# Editing a minibinder against a VRR-NUC domain-containing protein

The target is a VRR-NUC domain-containing protein from unclassified Caudoviricetes.

Target sequence: MPKLNNHRQEPLESTIQNRLIKILEQQGWYVQKTEGRSRNGFPDVTAVDTLGNVWFIELKRTVGKPSPDQCRELKALAEHNANVMLLYGMKAVDTMLFYKNWVDMTNVYHDILIVDSEGRMKWTKEI

Starting binder: SLQLTDPEREYYINFLTVQFQQLARGGEVARRYLGEAVADHPVLLEMVRRESDDDEEIEAYLSKLSADELVALIDRLFAAARKAKAQ

The predicted pose of the binder on its target:
Amino acid sequence: MPKLNNHRQEPLESTIQNRLIKILEQQGWYVQKTEGRSRNGFPDVTAVDTLGNVWFIELKRTVGKPSPDQCRELKALAEHNANVMLLYGMKAVDTMLFYKNWVDMTNVYHDILIVDSEGRMKWTKEI
Amino acid sequence: SLQLTDPEREYYINFLTVQFQQLARGGEVARRYLGEAVADHPVLLEMVRRESDDDEEIEAYLSKLSADELVALIDRLFAAARKAKAQ
Repeated sequence: MPKLNNHRQEPLESTIQNRLIKILEQQGWYVQKTEGRSRNGFPDVTAVDTLGNVWFIELKRTVGKPSPDQCRELKALAEHNANVMLLYGMKAVDTMLFYKNWVDMTNVYHDILIVDSEGRMKWTKEI
Repeated sequence: SLQLTDPEREYYINFLTVQFQQLARGGEVARRYLGEAVADHPVLLEMVRRESDDDEEIEAYLSKLSADELVALIDRLFAAARKAKAQ
């Protein structure tokens, strides 16, 4: 993807991740970083919403992609009926502020919730 | 009543679309609660009966609703999802 002709650059993945954690904690979620604590590719953020649902969250920069190991882990978690989210960029993270009732969202289907770099959501088996 | 900017309105429509599809694909029980949730929206109810979850069709209908109607539908779909999960 070509760079914009201004001096702003997309923040580092860790910066975007820290903003997500701050937003979720402000909404009453319990959040823990899980990077590097198990097999390669396990999601970097594990969170529990205010209804007790556990979410496994992988975050990428707008131009990032999950590695093959990360895709395998996200799919395996979704196949076991876990709540799985894949977020691309800061705008995806900021949708958590916009949807007041995010905590009520439930996954009744074995898919991954993707929020793309424009904040658009979809459920998919393909990543 | 709510005042939504154009981008906020698009987010609500996208959110409703994905929640409708989740329930429509969730099996007989989830579709029953979805049908109850959209009973006063004949176009959506017919999509449930046809087992349709085409996002263009859903978004075209939702694009005609007011901000207040969109929020009310969000609340109904959340209640349907909670009922479906409780089964």

All structures and binding effects here are predictions, and experiments might show something different.

## Round 1: E8D and Y12F

Problem. In binder helix 1, E8 rests on target F98, and Y12 grazes target F98 and Y99. Do E8D and Y12F help or harm binding?

Solution. Neither, really: predicted binding is about the same, so the starting binder remains the parent sequence. F12 meets target Y99 and W102, while D8 loses target F98. Gains and losses may cancel.

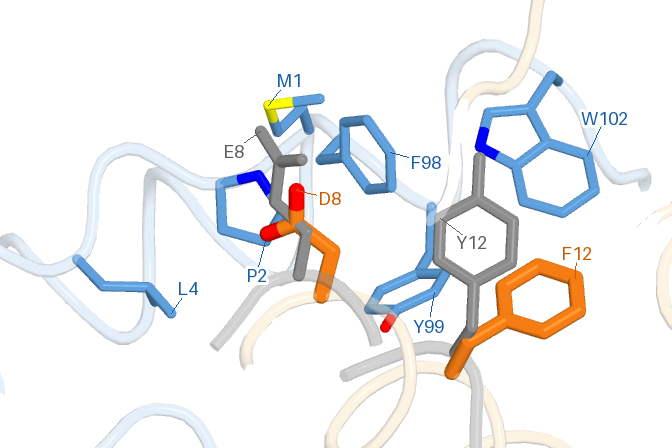
Y12F and E8D near target F98, Y99 and W102, with old side chains gray, new ones orange and target residues blue. In every panel, a dashed line is a polar contact in that particular model; the text goes by what most predictions agree on, which may be fewer bonds.

## Round 2: Q22G and V71E

Problem. Binder Q22, in helix 1, lies against target N107, V108 and W123; binder V71, in helix 5, has no stable target contact. In which direction do Q22G and V71E push binding?

Solution. Sharply upward, by prediction, and this becomes the parent sequence. G22 only skims the target and E71 makes no lasting contact, but binder Y11, V18 and Q19 gain hydrogen bonds to target E118, W123 and D104, respectively. Removing a side chain may let helix 1 settle closer, though neither edit is tested alone.

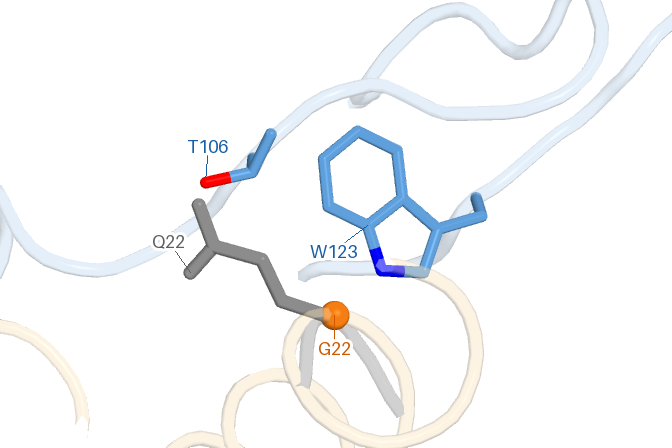
Q22G near target T106 and W123, with the old binder overlaid on the new pose.

## Round 3: Q19N and A81F

Problem. Binder Q19 touches target M105 and hydrogen-bonds to the backbone of target D104, which binder A81 brushes from helix 5. What do Q19N and A81F mean for target engagement?

Solution. Much weaker predicted engagement; the parent sequence stays. The shorter N19 keeps target M105 but loses the bond, and F81 meets target V108. Its bulk may displace helix 1, since binder V18 and R25 also lose contacts.

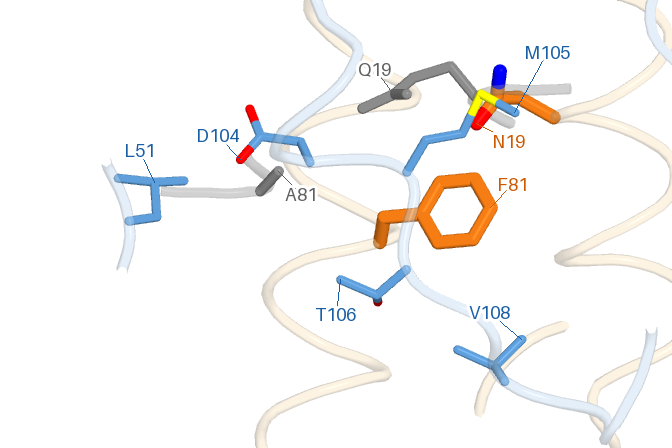
Q19N and A81F near target D104, M105 and V108.

## Round 4: E10F and F15V

Problem. In binder helix 1, E10 grazes target R120, and F15 nestles among target Y99, W102, M105 and M121. Do E10F and F15V help or harm?

Solution. They harm predicted binding greatly and are dropped. No reliable binding arrangement emerges. Valine is plausibly too small for this hydrophobic pocket, although E10F may contribute.

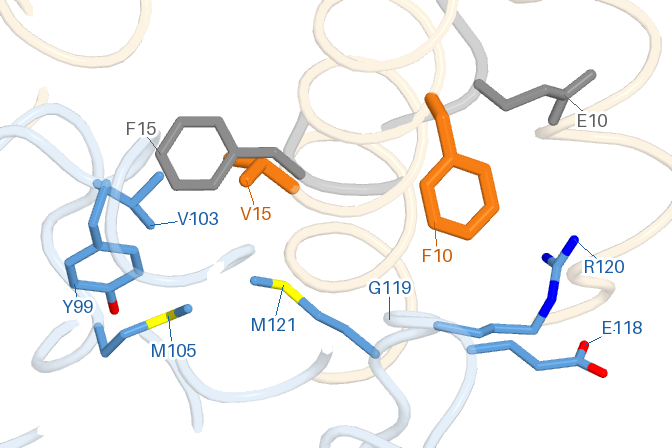
F15V and E10F near target Y99, M105, R120 and M121.

## Round 5: Y11W, Y12F and Q21Y

Problem. Binder Y11 contacts target F98, Y99 and G119 and hydrogen-bonds to the target's E118 backbone. Binder Y12 touches target F98, and binder Q21 skims target W123. Which way do Y11W, Y12F and Q21Y push binding?

Solution. Downward, as modelled; the parent sequence stays. W11 covers target T95, F98, Y99 and M121 but forfeits the E118 bond. F12 shifts to target Y99, and Y21 finds no steady partner. Losing the hydroxyl at binder position 11 may be part of the cost.

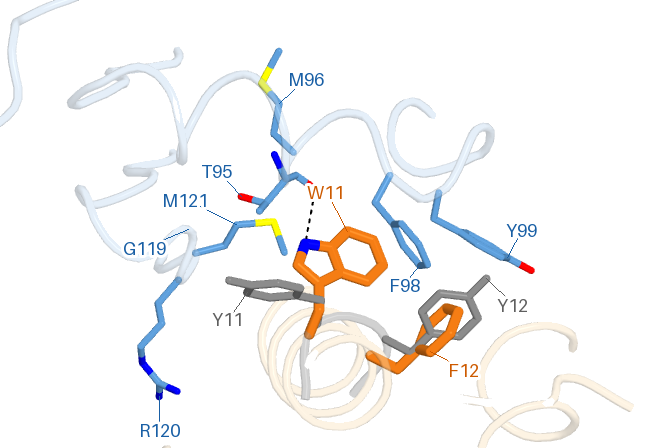
Y11W and Y12F near target T95, F98, Y99 and M121.

## Round 6: Q19R and R82W

Problem. Binder Q19 contacts target D104 and M105, while binder R82, in helix 5, has no consistent partner. What consequence do Q19R and R82W have for engagement?

Solution. Much weaker engagement is expected, and neither edit is kept. Yet R19 hydrogen-bonds to the target backbone at W102 and D104, and W82 reaches target L51. The contacts do not explain the decline.

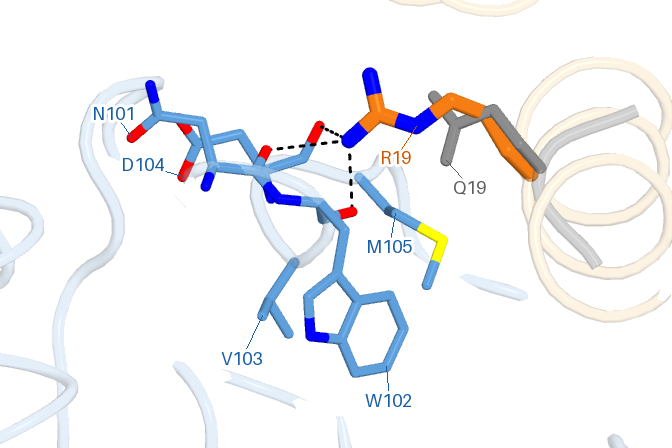
Q19R near target W102, D104 and M105.

## Round 7: Y11W, N14V and K85Q

Problem. Binder Y11 spans target F98, Y99, E118 and G119. Binder N14 lies along target strand residues R120 and M121, hydrogen-bonding to the latter's backbone, and binder K85 touches target L51. Do Y11W, N14V and K85Q help or harm?

Solution. They do severe predicted harm and are discarded. The binder cannot be placed reliably. Valine's side chain cannot hydrogen-bond and tryptophan lacks tyrosine's hydroxyl, so both links to the target backbone may be lost.

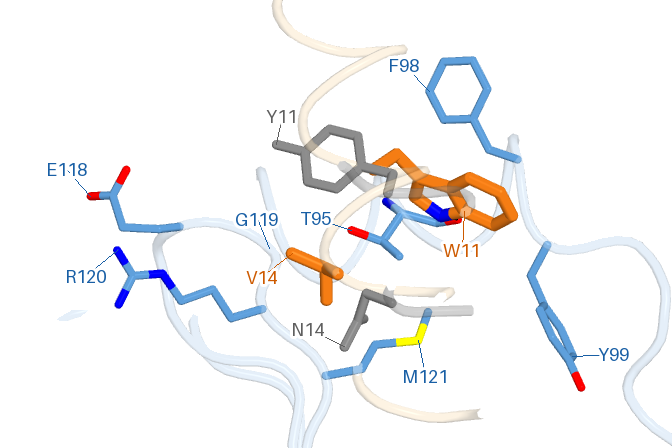
Y11W and N14V near target F98, E118, R120 and M121.

## Round 8: P7E, D55E and F78W

Problem. Binder P7 (helix 1) and D55 (helix 4) lack stable target contacts, while F78 (helix 5) rests on target N101 and D104. In which direction do P7E, D55E and F78W move binding?

Solution. Upward, by prediction, giving a new parent sequence. E7 forms a salt bridge with target K91, E55 has no steady partner, and W78 only brushes target N101 and D104. Binder K85 gains a hydrogen bond to target N53, while binder Q19 loses its own, which therefore seems dispensable. The new charge pair may help, but it is not isolated.

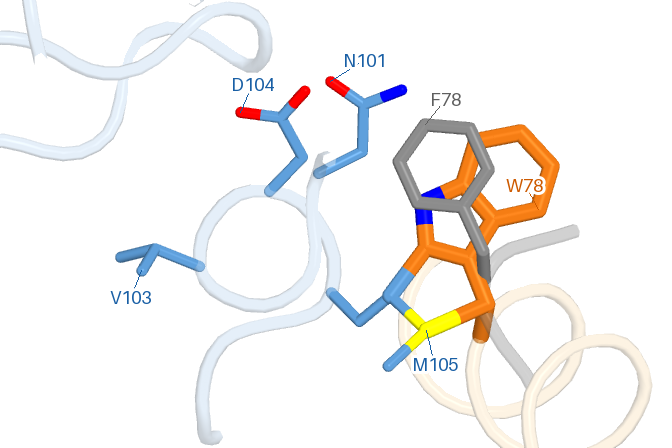
F78W near target N101 and D104.

## Round 9: Y11V, R82M and K85H

Problem. Binder Y11 contacts target T95, F98, Y99, E118 and G119. Binder R82 touches target L51, and binder K85 bonds to target N53. How do Y11V, R82M and K85H affect engagement?

Solution. Predicted engagement is weaker; the parent sequence stays. V11 retains only target F98 and Y99, M82 loses contact, and H85 bonds to target L51 and N53. As with tryptophan at position 11, the missing bond to target E118 may matter.

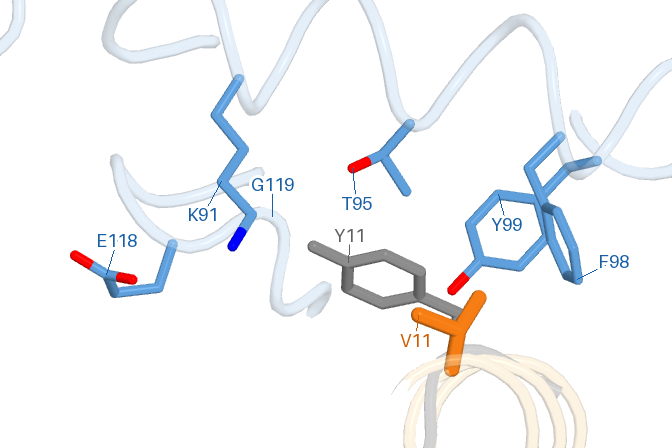
Y11V near target T95, F98, Y99 and E118.

## Round 10: F15W and G22N

Problem. Binder F15 sits among target Y99, W102, M105 and M121, and binder G22 skims target V108 and W123. Do F15W and G22N help or harm?

Solution. They harm computed binding badly and are dropped. No dependable complex is modelled. Both edits add bulk, possibly where there is little room.

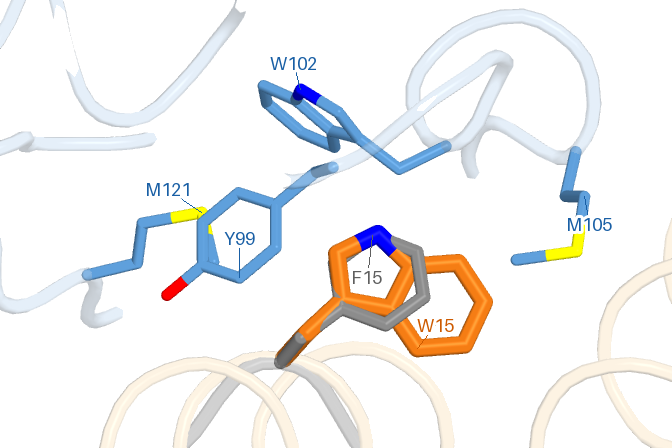
F15W near target Y99, W102, M105 and M121, with the variant overlaid on the parent's pose.

## Round 11: V18E and L23V

Problem. In binder helix 1, V18 lies against target M121 and W123, its backbone bonding to the latter; binder L23 has no lasting target contact. Which way do V18E and L23V push binding?

Solution. Steeply downward, by prediction, with no trustworthy placement; the parent sequence stays. Burying a charge against methionine and tryptophan is a likely penalty, though L23V could also matter.

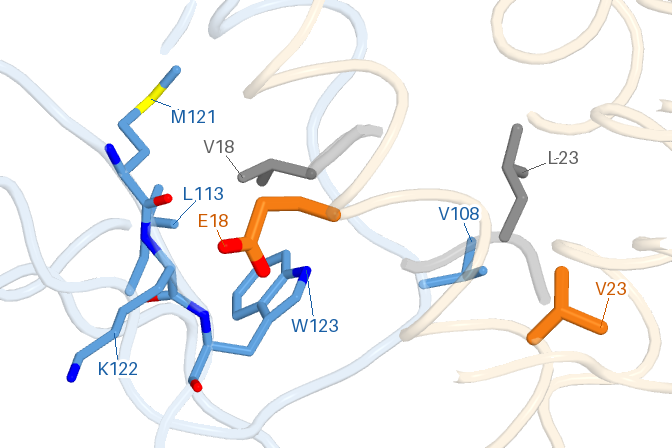
V18E and L23V with target M121 and W123, the variant overlaid on the parent's pose.

## Round 12: G22K and E51G

Problem. Binder G22 grazes target V108 and W123, and binder loop residue E51 has no steady target partner. What do G22K and E51G mean for engagement?

Solution. Weaker engagement is expected, so neither is kept. K22 touches target M105 through V108 and W123, bonding to the T106 backbone. These contacts may not repay the cost of accommodating a long side chain, and G51 could loosen the binder.

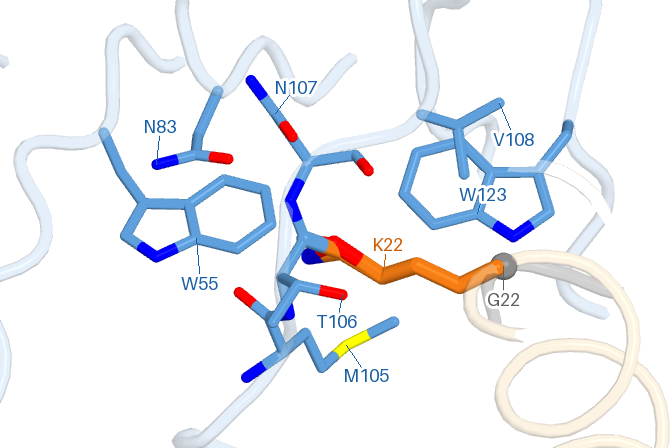
G22K near target M105, T106, N107, V108 and W123.

## Round 13: N14L and L23I

Problem. Binder N14 touches target R120 and bonds to the target's M121 backbone; binder L23 lacks stable target contact. Do N14L and L23I help or harm?

Solution. They greatly harm predicted binding and are discarded. The binder's position becomes uncertain. Leucine, like valine, lacks asparagine's amide, suggesting that this hydrogen bond anchors helix 1.

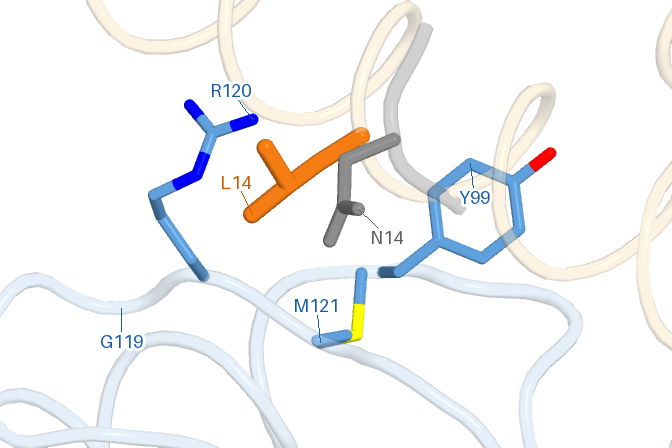
N14L near target R120 and M121.

## Round 14: E8L and G22W

Problem. Binder E8 rests on target F98, and binder G22 brushes target V108 and W123. In which direction do E8L and G22W push binding?

Solution. Far downward, as modelled; the parent sequence stays. L8 keeps target F98, and W22 contacts target M105, T106, N107 and W123, but binder Q21 and K85 lose contacts. Bulk at position 22 may wedge the partners apart.

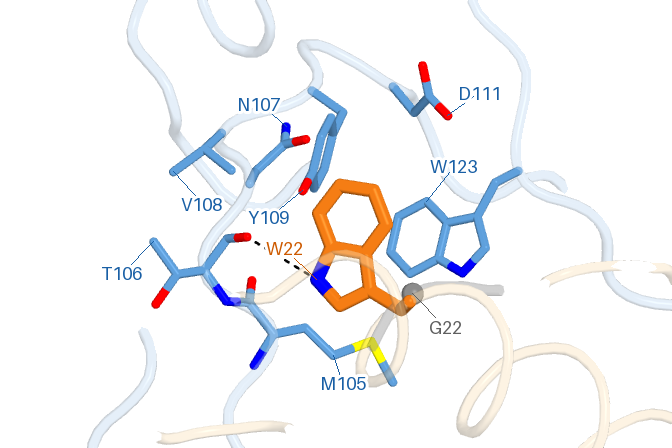
G22W near target M105, T106, N107 and W123.

## Round 15: F15L and Q21R

Problem. Binder F15 contacts target Y99, W102, M105 and M121, and binder Q21 leans on target W123. What consequence do F15L and Q21R have for engagement?

Solution. Predicted engagement is much weaker, and both are dropped. L15 loses target M105, R21 only grazes target Y109 and W123, and binder Y11 and V18 lose their backbone hydrogen bonds. Leucine may underfill the pocket and unsettle the helix.

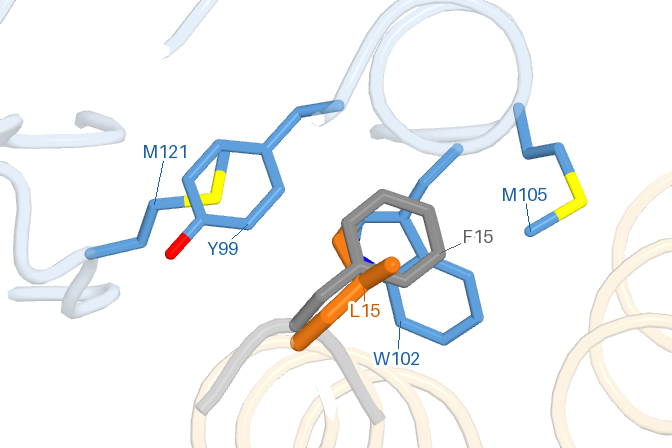
F15L near target Y99, W102, M105 and M121.

## Round 16: E10K and W78S

Problem. Binder E10 has no consistent target contact, and binder W78 skims target N101 and D104. Do E10K and W78S help or harm?

Solution. They help predicted binding, and both enter the parent sequence. K10 finds no steady partner. Binder S78 and D75 hydrogen-bond to target N101, which binder I74 now touches too. A small polar residue may let helix 5 approach this polar patch, though E10K could share the credit.

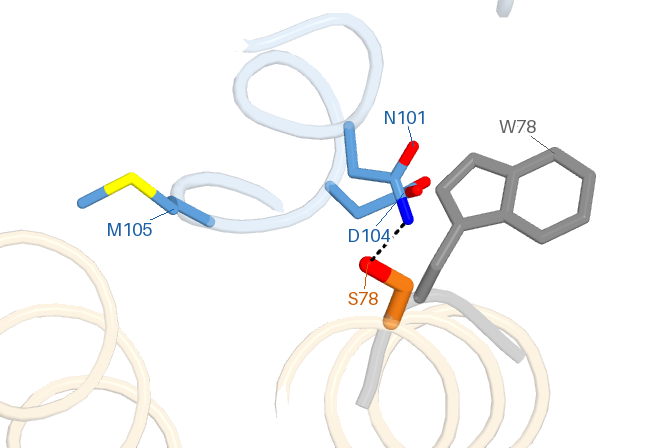
W78S near target N101 and D104.

## Round 17: A81L, R82H and K85H

Problem. In binder helix 5, A81 grazes target D104, N107 and V108; R82 forms a salt bridge with target D104; and K85 contacts target N53 and N107. Which way do A81L, R82H and K85H push binding?

Solution. Downward, by prediction; the parent sequence stays. L81 meets target D104 and M105, H82 trades the salt bridge for a hydrogen bond, and H85 contacts target L51 and N53. Binder I74, D75 and S78 lose interactions with target N101, suggesting that helix 5 shifts.

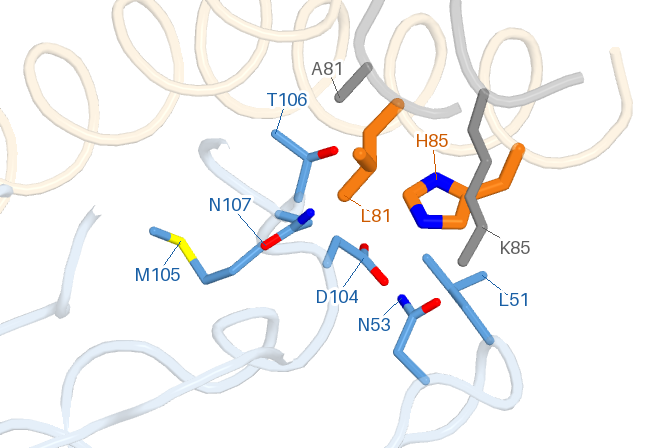
K85H and A81L near target L51, N53, D104 and M105.

## The resulting design

The best design carries P7E, E10K, Q22G, D55E, V71E and F78S. It is predicted to bind far better than the start, with a confidently modelled interface.

Final sequence: SLQLTDEERKYYINFLTVQFQGLARGGEVARRYLGEAVADHPVLLEMVRRESDDEEEIEAYLSKLSADELEALIDRLSAAARKAKAQ

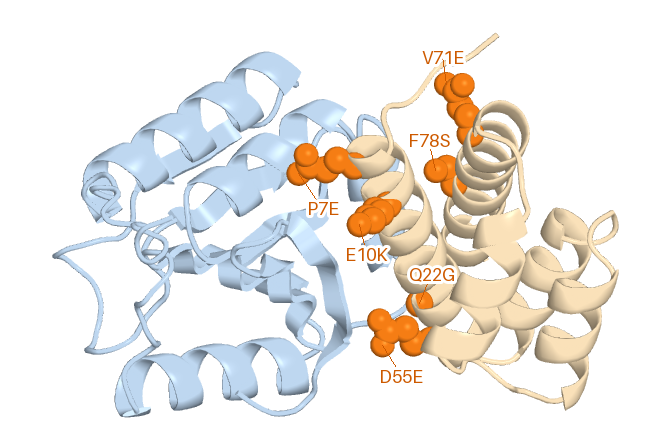
The final complex, with the target pale blue, the binder pale orange and side chains that differ from the start as orange spheres.

## What this target wants

Because edits come in groups, preferences at single positions are inferences. The predictions favor an interface carried by binder helix 1: tyrosine at 11 and asparagine at 14 to hydrogen-bond with the target backbone, phenylalanine at 15 to fit the hydrophobic pocket, nonpolar valine at 18 against target M121 and W123, and glycine at 22 for clearance.

Around this core, they favor acidic binder residues at 7, facing target K91, and at 55 and 59, facing target R120. In binder helix 5, they favor small, polar S78 beside target N101, small A81, R82 opposite target D104, and K85 near target N53.

They disfavor side chains at binder position 22, resizing 11 or 15, hydrophobic replacements at 14, a negative charge at 18 and bulk at 81, even when a larger residue adds contacts.